The target is a glutaredoxin from Gammaproteobacteria, and the binder is a nanobody, a single antibody domain with three variable loops (CDR1 to CDR3) on a framework. Residues are numbered sequentially along each chain as shown.

Target sequence: MTGSAKVTVYTSAFCPYCIWAKRLLAEKPNIELNEIRIDQEPAQADIMVERSGGRMTVPQIFIGELHIGGYDDMAALDRDGRLDPILKESAEADG

Starting binder, the first template: EVQLVESGGGVVQPGGSLRLSCVASRILSDDSIMAWYRQTPGNQRDWLATIASERNKEYADSVKGRFTVSRDNAKNTVYLQMNSLRPEDTALYYCRDFFGGYWGQGTLVTVSS

This is the structural model for those sequences.
């Protein structure tokens, strides 16, 4: 059995694009989703900003250590057929 | 970068009420999401409530029903109304825009008989 892609999504309460990001990822096979609520854990907001090179918006999506960006960035990759290979590579490296 | 000043703390008997204020250093946008936290000595800060608007509020279970968060963007202020206070609510209280990166000095609430 292949491993799972470890996907981290930084979110907050009352964030529609966070909901859309989670729904898109839920459609993908072999995902281990880790949601981090930065409104509940503000130290994680500082980490998100550092890891994203200064992004101060949610959601921010990471596949493994790779910063994908926000929802619009991930959705564009998915439309272009580029998201699934990234997820597969991450799952194989884990597994 | 938003700087926030908390006020309204004090000493109150169990069962009492206090209203905390959090004044921002610049105009809060309608899109700002603000949160309240508290901290006791030797512990991490605990999340209490998040507010995006008067219709979009979320509370930690420990304070739901007793605390109400509200905001007045015209005054650049977020409030925390605390009712039915208990000794366990004794703490230093903070507000934050969680992208702002800065904690204020907080406002001390002491609940004692």
């Amino acid at each position: 059995m292949t491993g799972s892609a470890k996907v981290t999504v930084y979110t907050s309460a009352f964030c529609p694009y966070c909901i859309w990001a989670k729904r898109l990822l839920a459609e993908k096979p072999n995902i281990e989703l880790n949601e981090i609520r930065i409104d509940q854990e503000p130290a994680q907001a500082d980490i998100m900003v550092e890891r994203s090179g200064g992004r101060m918006t949610v959601p921010q999506i990471f596949i493994g250590e790779l910063h994908i960006g926000g929802y619009d960035d991930m959705a564009a990759l998915d439309r272009d057929g580029r998201l699934d290979p990234i997820l597969k590579e991450s799952a194989e490296a884990d597994g | 970068e938003v700087q926030l000043v908390e006020s309204g703390g004090g000493v109150v008997q169990p069962g009492g009420s206090l209203r905390l204020s959090c004044v921002a250093s610049r105009i809060l946008s309608d899109d700002s999401i603000m949160a309240w936290y508290r901290q006791t000595p030797g512990n991490q800060r605990d999340w209490l409530a998040t507010i995006a608007s008067e219709r979009n509020k979320e509370y930690a279970d420990s304070v739901k029903g007793r605390f109400t968060v509200s905001r007045d963007n015209a005054k650049n202020t977020v409030y925390l109304q605390m009712n039915s206070l208990r000794p366990e609510d004794t703490a230093l209280y903070y507000c934050r825009d969680f992208f702002g990166g800065y904690w204020g000095q907080g406002t001390l609430v002491t609940v004692s008989s």

The structures are modelled, and every verdict on binding is likewise computed, from how a structure prediction model rates the interface; nothing here was measured.

## Step 1: Arg96Thr + Phe99Leu

Both swaps fall in the binder's CDR3. In the template, Arg96 lies against the target's Pro42 and forms a salt bridge with its Asp46, at the helix edge of the site. Phe99 reaches a broad nonpolar patch: the target's Ile38, Met48, Val49, Met56 and Thr57.

The Arg96Thr + Phe99Leu variant should bind the target less tightly than the template, by prediction, so the template stays. The model no longer places either new side chain reliably. A likely reason is that threonine carries no charge and cannot replace arginine's salt bridge to Asp46, though the pair was tried only together.

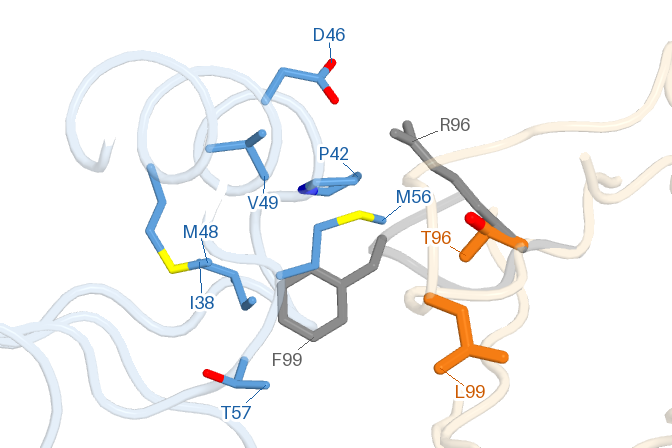
Arg96Thr and Phe99Leu near target residues Pro42, Asp46 and Met56, with the old side chains in gray, the new ones in orange and the target's residues in blue. Each close-up shows one of several predicted models, with close polar atoms joined by dashes; only those that persist from model to model count as bonds in the text.

## Step 2: Phe98Ile + Phe99His + Gly100Thr

Three neighbors at the tip of CDR3 change at once. Phe98 packs against the target's Ser12, Ile38 and Asp39, and Phe99 covers the nonpolar patch described above. Gly100 has no steady contact with the target.

Predicted annotation for the binder: Phe98Ile + Phe99His + Gly100Thr makes it bind the target better. All three swaps carry into the new template. Ile98 keeps only Asp39, while the His99 side chain hydrogen-bonds to the backbone of Met56 and rests on Met56 and Thr57. Thr100 still touches nothing steadily, and the unchanged Arg96 gains a hydrogen bond to the backbone of Pro42. Contact area shrinks, so the gain may owe something to histidine's ability to hydrogen-bond, which phenylalanine's side chain lacks.

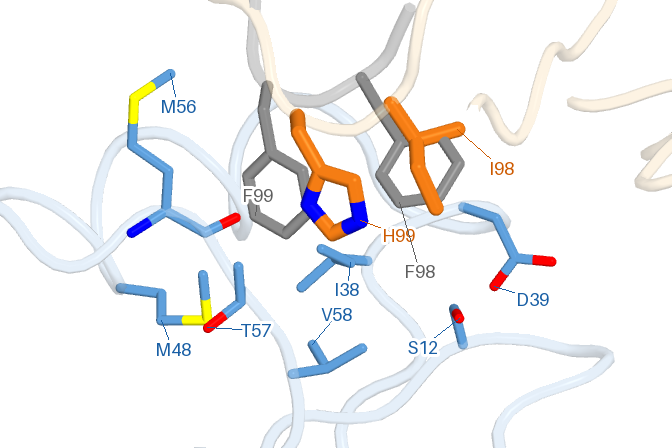
Phe98Ile and Phe99His beside target residues Ile38, Asp39, Met56 and Thr57.

## Step 3: Ala52Met + Arg96Gly

One swap is in CDR2, the other in CDR3. The small Ala52 sits against the target's Phe14, an aromatic residue on a loop. Arg96 packs on Pro42, hydrogen-bonds to that residue's backbone and holds its salt bridge with Asp46.

With Ala52Met + Arg96Gly in place, the binder is predicted to underperform the template by a large margin, and neither swap is kept. The model finds no dependable position for either residue. Glycine has no side chain with which to make arginine's contacts, which probably contributes; how much the bulkier methionine matters cannot be separated.

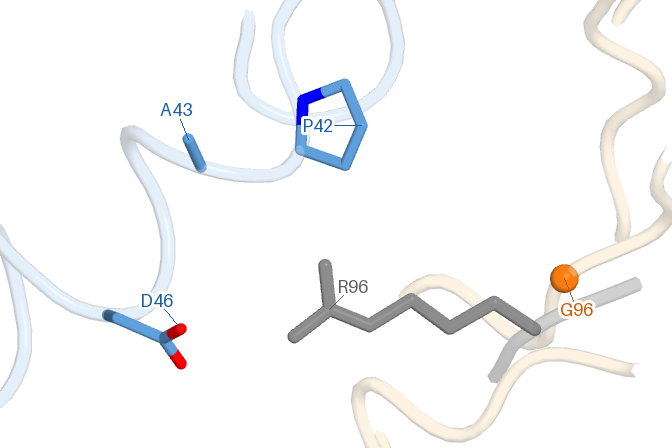
Arg96Gly near target residues Pro42, Ala43 and Asp46.

## Step 4: Asp31Asn + Thr100Met

Asp31 is in CDR1 and Thr100 in CDR3. Neither has a steady contact with the target in the template. The first swap removes a negative charge, and the second replaces a small polar side chain with a longer, nonpolar one.

The Asp31Asn + Thr100Met variant should, on the model's reckoning, bind the target more tightly than the template. Both swaps are carried forward. Yet neither new residue gains a steady contact, and the unchanged Arg96 loses its packing on Pro42 and its salt bridge with Asp46. The contacts do not explain this improvement.

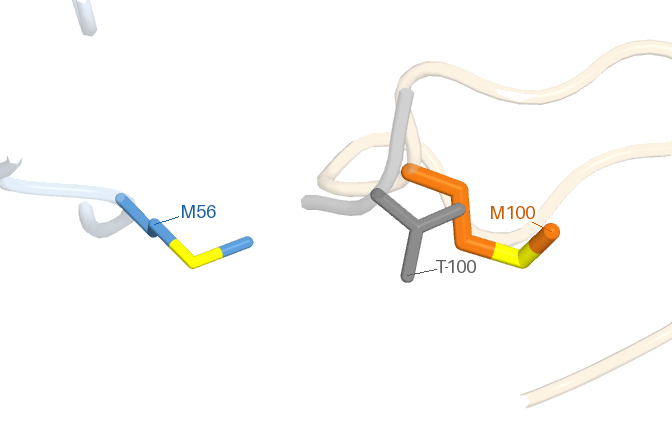
Thr100Met in CDR3, shown with the target's Met56.

## Step 5: Thr50Gly + Ile51Arg

These adjacent residues begin the binder's CDR2. Thr50 packs on the target's Ala13 and Phe14 and hydrogen-bonds to Asp39, so it spans two of the target's loops. Ile51 makes no steady contact.

Annotation for the binder, as computed: Thr50Gly + Ile51Arg makes it bind the target much worse. The template is unchanged. Neither replacement settles into a trustworthy pose. Glycine lacks the side chain that gives threonine its hydrogen bond to Asp39, a plausible part of the loss, but the arginine arrived at the same time.

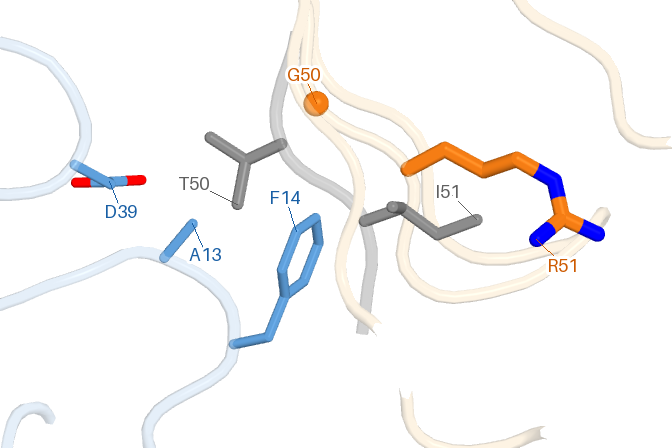
Thr50Gly and Ile51Arg near target residues Ala13, Phe14 and Asp39.

## Step 6: Thr50Pro + Ala52Pro + Arg96Lys + Ile98Val

Two prolines enter CDR2 while CDR3 receives two conservative swaps. Thr50 has the contacts just described, and Ala52 packs on Phe14. Arg96 now only grazes the target's Pro42, and Ile98 packs on Asp39.

With Thr50Pro + Ala52Pro + Arg96Lys + Ile98Val in place, the binder falls far short of the template in the prediction, and all four swaps are dropped. None of the new residues is placed with confidence. Proline's side chain cannot hydrogen-bond to Asp39 as threonine's does, which may matter here. The milder CDR3 swaps cannot be judged in this company.

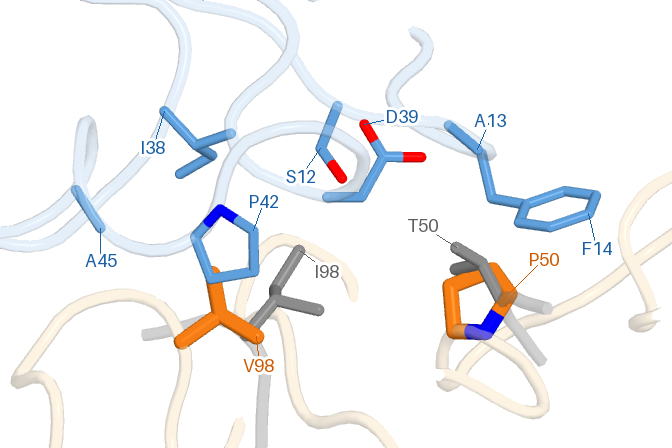
Thr50Pro and Ile98Val among target residues Ala13, Phe14, Asp39 and Pro42.

## Step 7: Thr50His + Ala52Ser

The same two CDR2 positions change again, this time to polar residues. Thr50 still bridges Ala13, Phe14 and Asp39 on the target, and Ala52 still lies on Phe14. Histidine can hydrogen-bond but is larger than threonine; serine is only slightly larger than alanine.

The Thr50His + Ala52Ser variant should bind the target far less tightly than the template, according to the model. Neither swap is retained, and no reliable contacts can be read for them. Histidine's extra size may fit poorly where threonine sits, though the serine shares in the result.

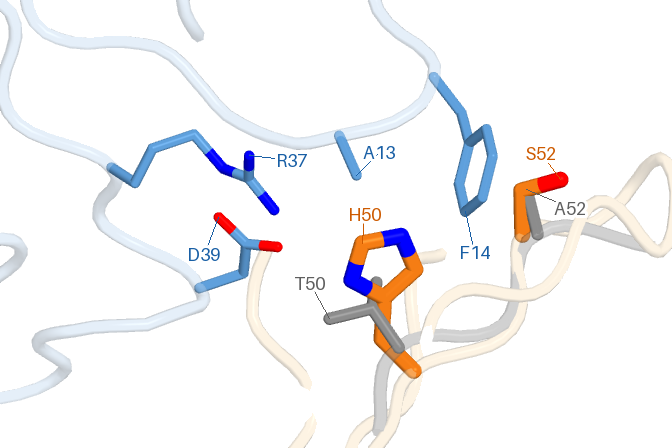
Thr50His and Ala52Ser, laid onto the template's pose beside target residues Phe14, Arg37 and Asp39.

## Step 8: Ile33Thr + Asn56Leu + Lys57Thr

This set spans CDR1 and CDR2, all near the target's Phe14. Ile33 lightly touches Ser12, Ala13 and Phe14. Asn56 packs on Phe14, and Lys57 just brushes it.

Predicted annotation for the binder: Ile33Thr + Asn56Leu + Lys57Thr makes it bind the target worse, so the template stands. Leu56 still packs on Phe14 and Thr57 still brushes it, but Thr33 has no steady contact. Threonine is smaller and more polar than isoleucine, which perhaps suits this mostly nonpolar spot less well.

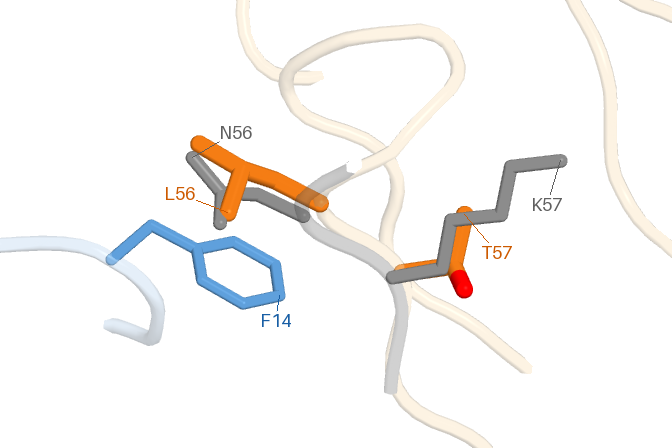
Asn56Leu and Lys57Thr beside the target's Phe14.

## Step 9: Thr50Leu + Glu58His + Gly101Asn

Thr50 keeps its packing and its hydrogen bond to Asp39. Glu58, also in CDR2, packs on Phe14 and forms a salt bridge with the target's Arg37, while sitting close to the like-charged Asp39. Gly101, in CDR3, skims Asp46.

With Thr50Leu + Glu58His + Gly101Asn in place, the binder is expected to do far worse than the template. Nothing is carried forward, and none of the three residues is modelled with confidence. Leucine cannot hydrogen-bond to Asp39 through its side chain, one probable handicap among the three changes.

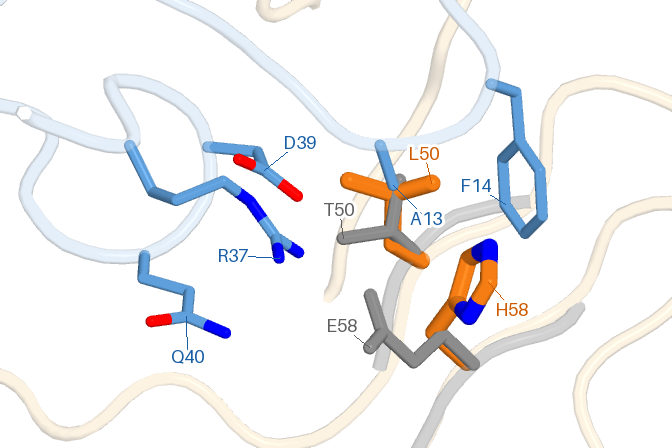
Thr50Leu and Glu58His, laid onto the template's pose near target residues Phe14, Arg37 and Asp39.

## Step 10: Asn56Glu + Gly101Leu

Asn56 packs on the target's Phe14 from CDR2. Gly101, in CDR3, barely meets Asp46 on the target's helix. One swap adds a negative charge; the other gives a bare position a nonpolar side chain.

The Asn56Glu + Gly101Leu variant should bind the target more tightly than the template, the model predicts, and both swaps join it. Glu56 still packs on Phe14. Leu101 now packs on Ala45 and Val49, and the framework residue Trp47 gains contact with Asp39. Leucine's nonpolar side chain suits Ala45 and Val49, a likely contribution, although the glutamate was not tested apart from it.

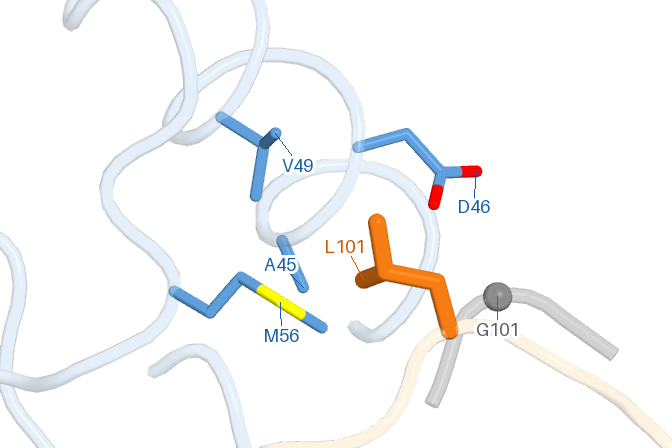
Gly101Leu near target residues Ala45, Asp46, Val49 and Met56.

## Step 11: Thr50Leu + Glu56Lys

Both swaps are in CDR2. Thr50 packs on the target's Phe14 and Asp39 and hydrogen-bonds to Asp39. The recently acquired Glu56 packs on Phe14, and lysine would reverse its charge.

Annotation for the binder, by prediction: Thr50Leu + Glu56Lys makes it bind the target much worse. The template keeps Thr50 and Glu56. Neither new side chain has a pose worth reading. The loss of threonine's hydrogen-bonding group again offers a reasonable explanation, but the charge reversal could contribute too.

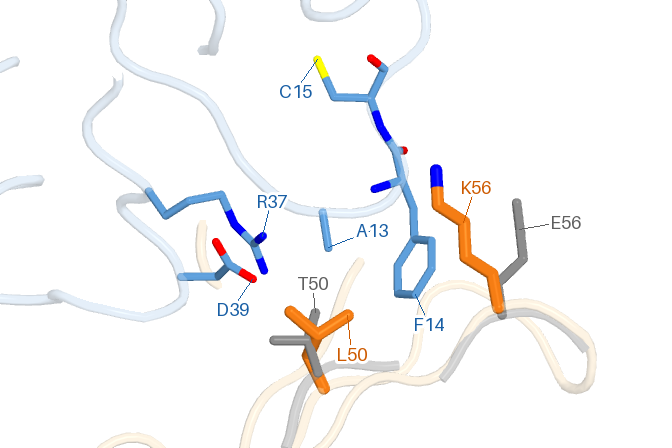
Thr50Leu and Glu56Lys, laid onto the template's pose near target residues Ala13, Phe14 and Asp39.

## Step 12: Arg96Ser + Leu101Met

The changes return to CDR3 and the target's helix. Arg96 makes slight contact with Pro42 and Ala45, while Leu101 packs on Ala45 and Val49. Methionine is also nonpolar, but longer and more flexible than leucine.

With Arg96Ser + Leu101Met in place, the binder underperforms the template in the model's estimate, and neither swap is adopted. Ser96 loses steady contact. Met101 shifts to Pro42 and Ala45, giving up Val49. Elsewhere, Tyr37 no longer packs on Asp39, nor Glu58 on Phe14. Serine may simply be too short to replace arginine's reach.

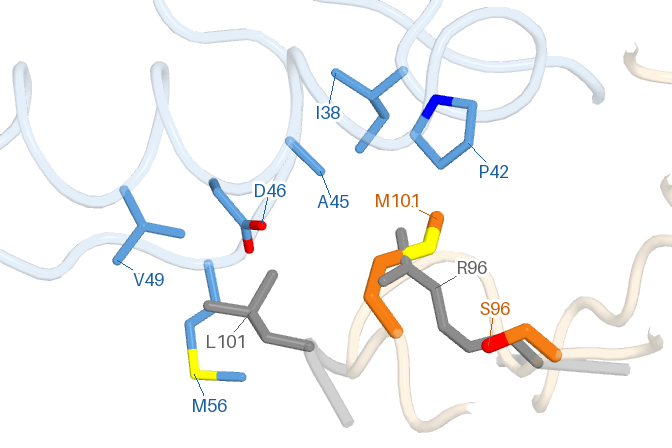
Arg96Ser and Leu101Met beside target residues Pro42, Ala45 and Val49.

## Step 13: Ala52Asn + Arg55Gly + Lys57Ala + Met100Thr

Three swaps are in CDR2 and one in CDR3. Ala52 packs on the target's Phe14, and Lys57 brushes it. Arg55 has no steady contact, and Met100 only skims Met56.

The Ala52Asn + Arg55Gly + Lys57Ala + Met100Thr variant should bind the target more tightly than the template, by computation. All four swaps are carried forward. Asn52 packs on Phe14 and Ala57 still grazes it, while Gly55 and Thr100 have no steady contact. Among unchanged residues, Thr50 adds packing on Ala13 and Leu101 on Asp46. These modest gains fit the prediction but do not show which swap is responsible.

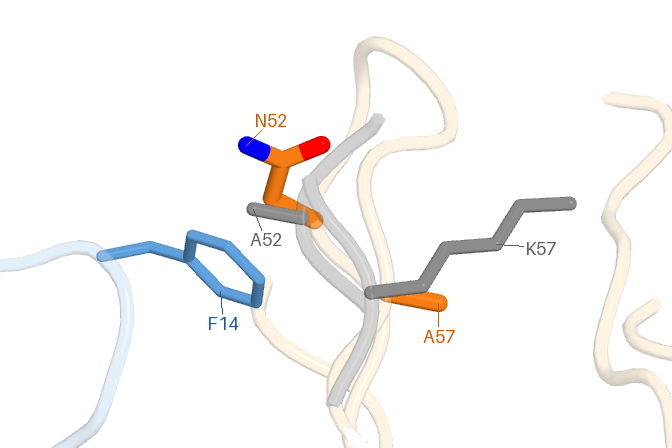
Ala52Asn and Lys57Ala around the target's Phe14.

## Step 14: Glu56Gly + Glu58Phe + Ile98Leu + His99Lys

Two CDR2 glutamates and two CDR3 residues change together. Glu56 packs on the target's Phe14, and Glu58 holds the salt bridge with Arg37. Ile98 packs on Asp39, and His99 now only lightly meets Met56.

Predicted annotation for the binder: Glu56Gly + Glu58Phe + Ile98Leu + His99Lys makes it bind the target much worse. The template remains as it was, since no replacement is confidently placed. Phenylalanine has no charge to pair with Arg37, a probable weakness within this four-part change.

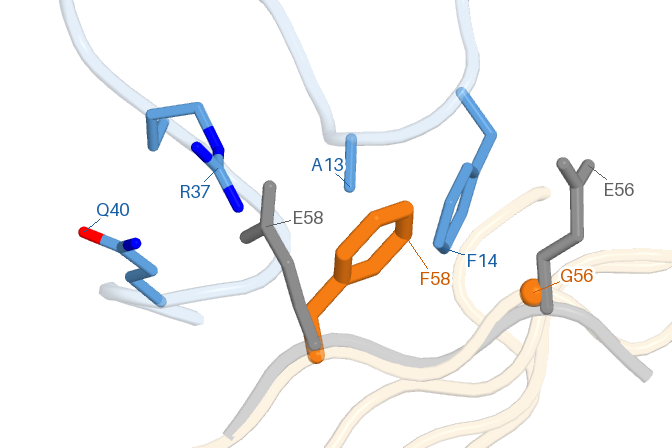
Glu56Gly and Glu58Phe, laid onto the template's pose near target residues Phe14 and Arg37.

## Step 15: Ile51Val + Ala57Leu + His99Ser + Leu101Asn

Ile51 and Ala57, in CDR2, each lightly touch the target's Phe14. In CDR3, His99 skims Met56 and Leu101 packs on Ala45 and Asp46. The last swap exchanges a nonpolar side chain for a polar one.

With Ile51Val + Ala57Leu + His99Ser + Leu101Asn in place, the binder is predicted to trail the template by a wide margin, and none of the swaps is kept. Val51, Leu57 and Ser99 retain their light contacts. Asn101 gains a hydrogen bond to Asp46 but loses its packing on Ala45. That lost nonpolar contact may outweigh the new polar one.

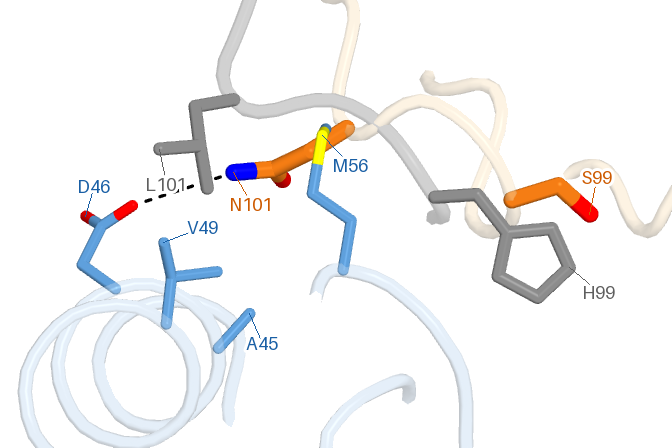
His99Ser and Leu101Asn near target residues Ala45, Asp46, Val49 and Met56.

## Step 16: Thr50Tyr + Glu58Ile

Thr50 packs on the target's Ala13, Phe14 and Asp39 and hydrogen-bonds to Asp39. Glu58 pairs with Arg37. Tyrosine retains a hydroxyl but is much larger than threonine; isoleucine is nonpolar.

The Thr50Tyr + Glu58Ile variant should bind the target far less tightly than the template, in the model's view. Neither swap is carried forward, and neither has a dependable pose. Isoleucine cannot form glutamate's salt bridge with Arg37, which likely hurts, while tyrosine's bulk may add to the problem.

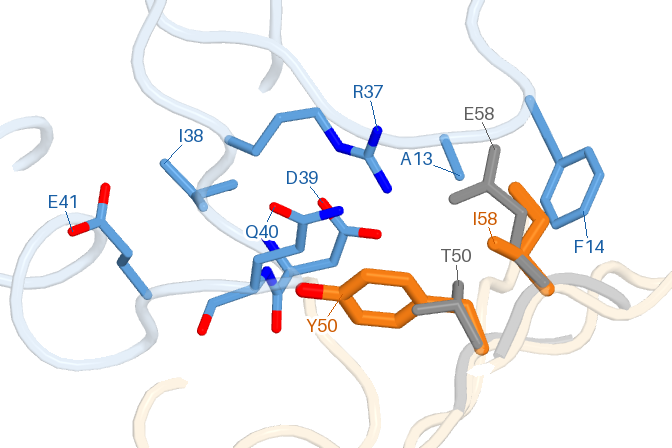
Thr50Tyr and Glu58Ile, laid onto the template's pose near target residues Phe14, Arg37 and Asp39.

## The resulting design and what the target favors

The best design overall is the template formed at step 13, predicted to bind far better than the starting binder.

Best design: EVQLVESGGGVVQPGGSLRLSCVASRILSDNSIMAWYRQTPGNQRDWLATINSEGEAEYADSVKGRFTVSRDNAKNTVYLQMNSLRPEDTALYYCRDIHTLYWGQGTLVTVSS

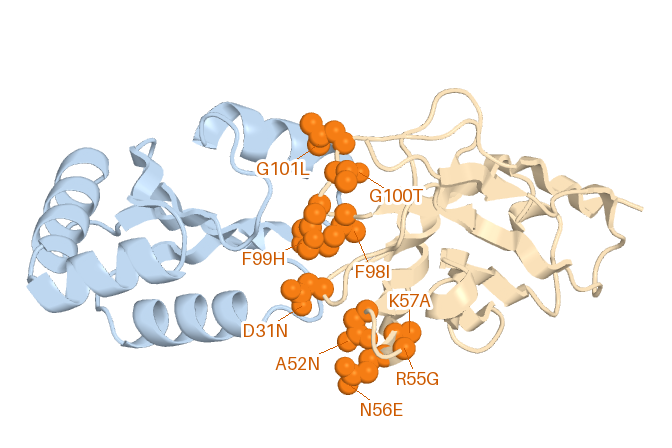
The whole complex, with the target in pale blue, the binder in pale orange and the side chains that differ from the start as orange spheres.

The predictions favor a binder that meets Phe14 and Asp39 with CDR2 and the target's helix with CDR3. Position 50 gives the most consistent lesson: keep threonine, small and able to hydrogen-bond to Asp39. Glycine, proline, histidine, leucine and tyrosine all came with large predicted losses, though always alongside other swaps. Position 58 favors glutamate, whose negative charge pairs with Arg37; the sets containing histidine, phenylalanine or isoleucine there all fared far worse.

Around Phe14, asparagine at 52 and glutamate at 56 belong to the best design. Methionine, proline or serine at 52, and leucine, lysine or glycine at 56, appeared only in losing sets. Isoleucine at 33 is also worth keeping, on thinner evidence.

In CDR3, position 101 favors leucine against Ala45 and Asp46, over methionine or asparagine. Isoleucine at 98 and histidine at 99 arrived together in a winning set, and later replacements did not help. Arginine at 96 is best left alone: threonine, glycine, lysine and serine all came with losses, even though its own contacts became slight. Position 100 seems tolerant, with threonine and methionine each appearing in improved designs.

The framework residues Tyr37, Trp47 and Trp103 support the site through Asp39, Gln40 and Pro42, but were never varied. Above all, the predictions advise against bulk or lost hydrogen bonding at 50, lost negative charge at 58, and a polar side chain in place of leucine at 101.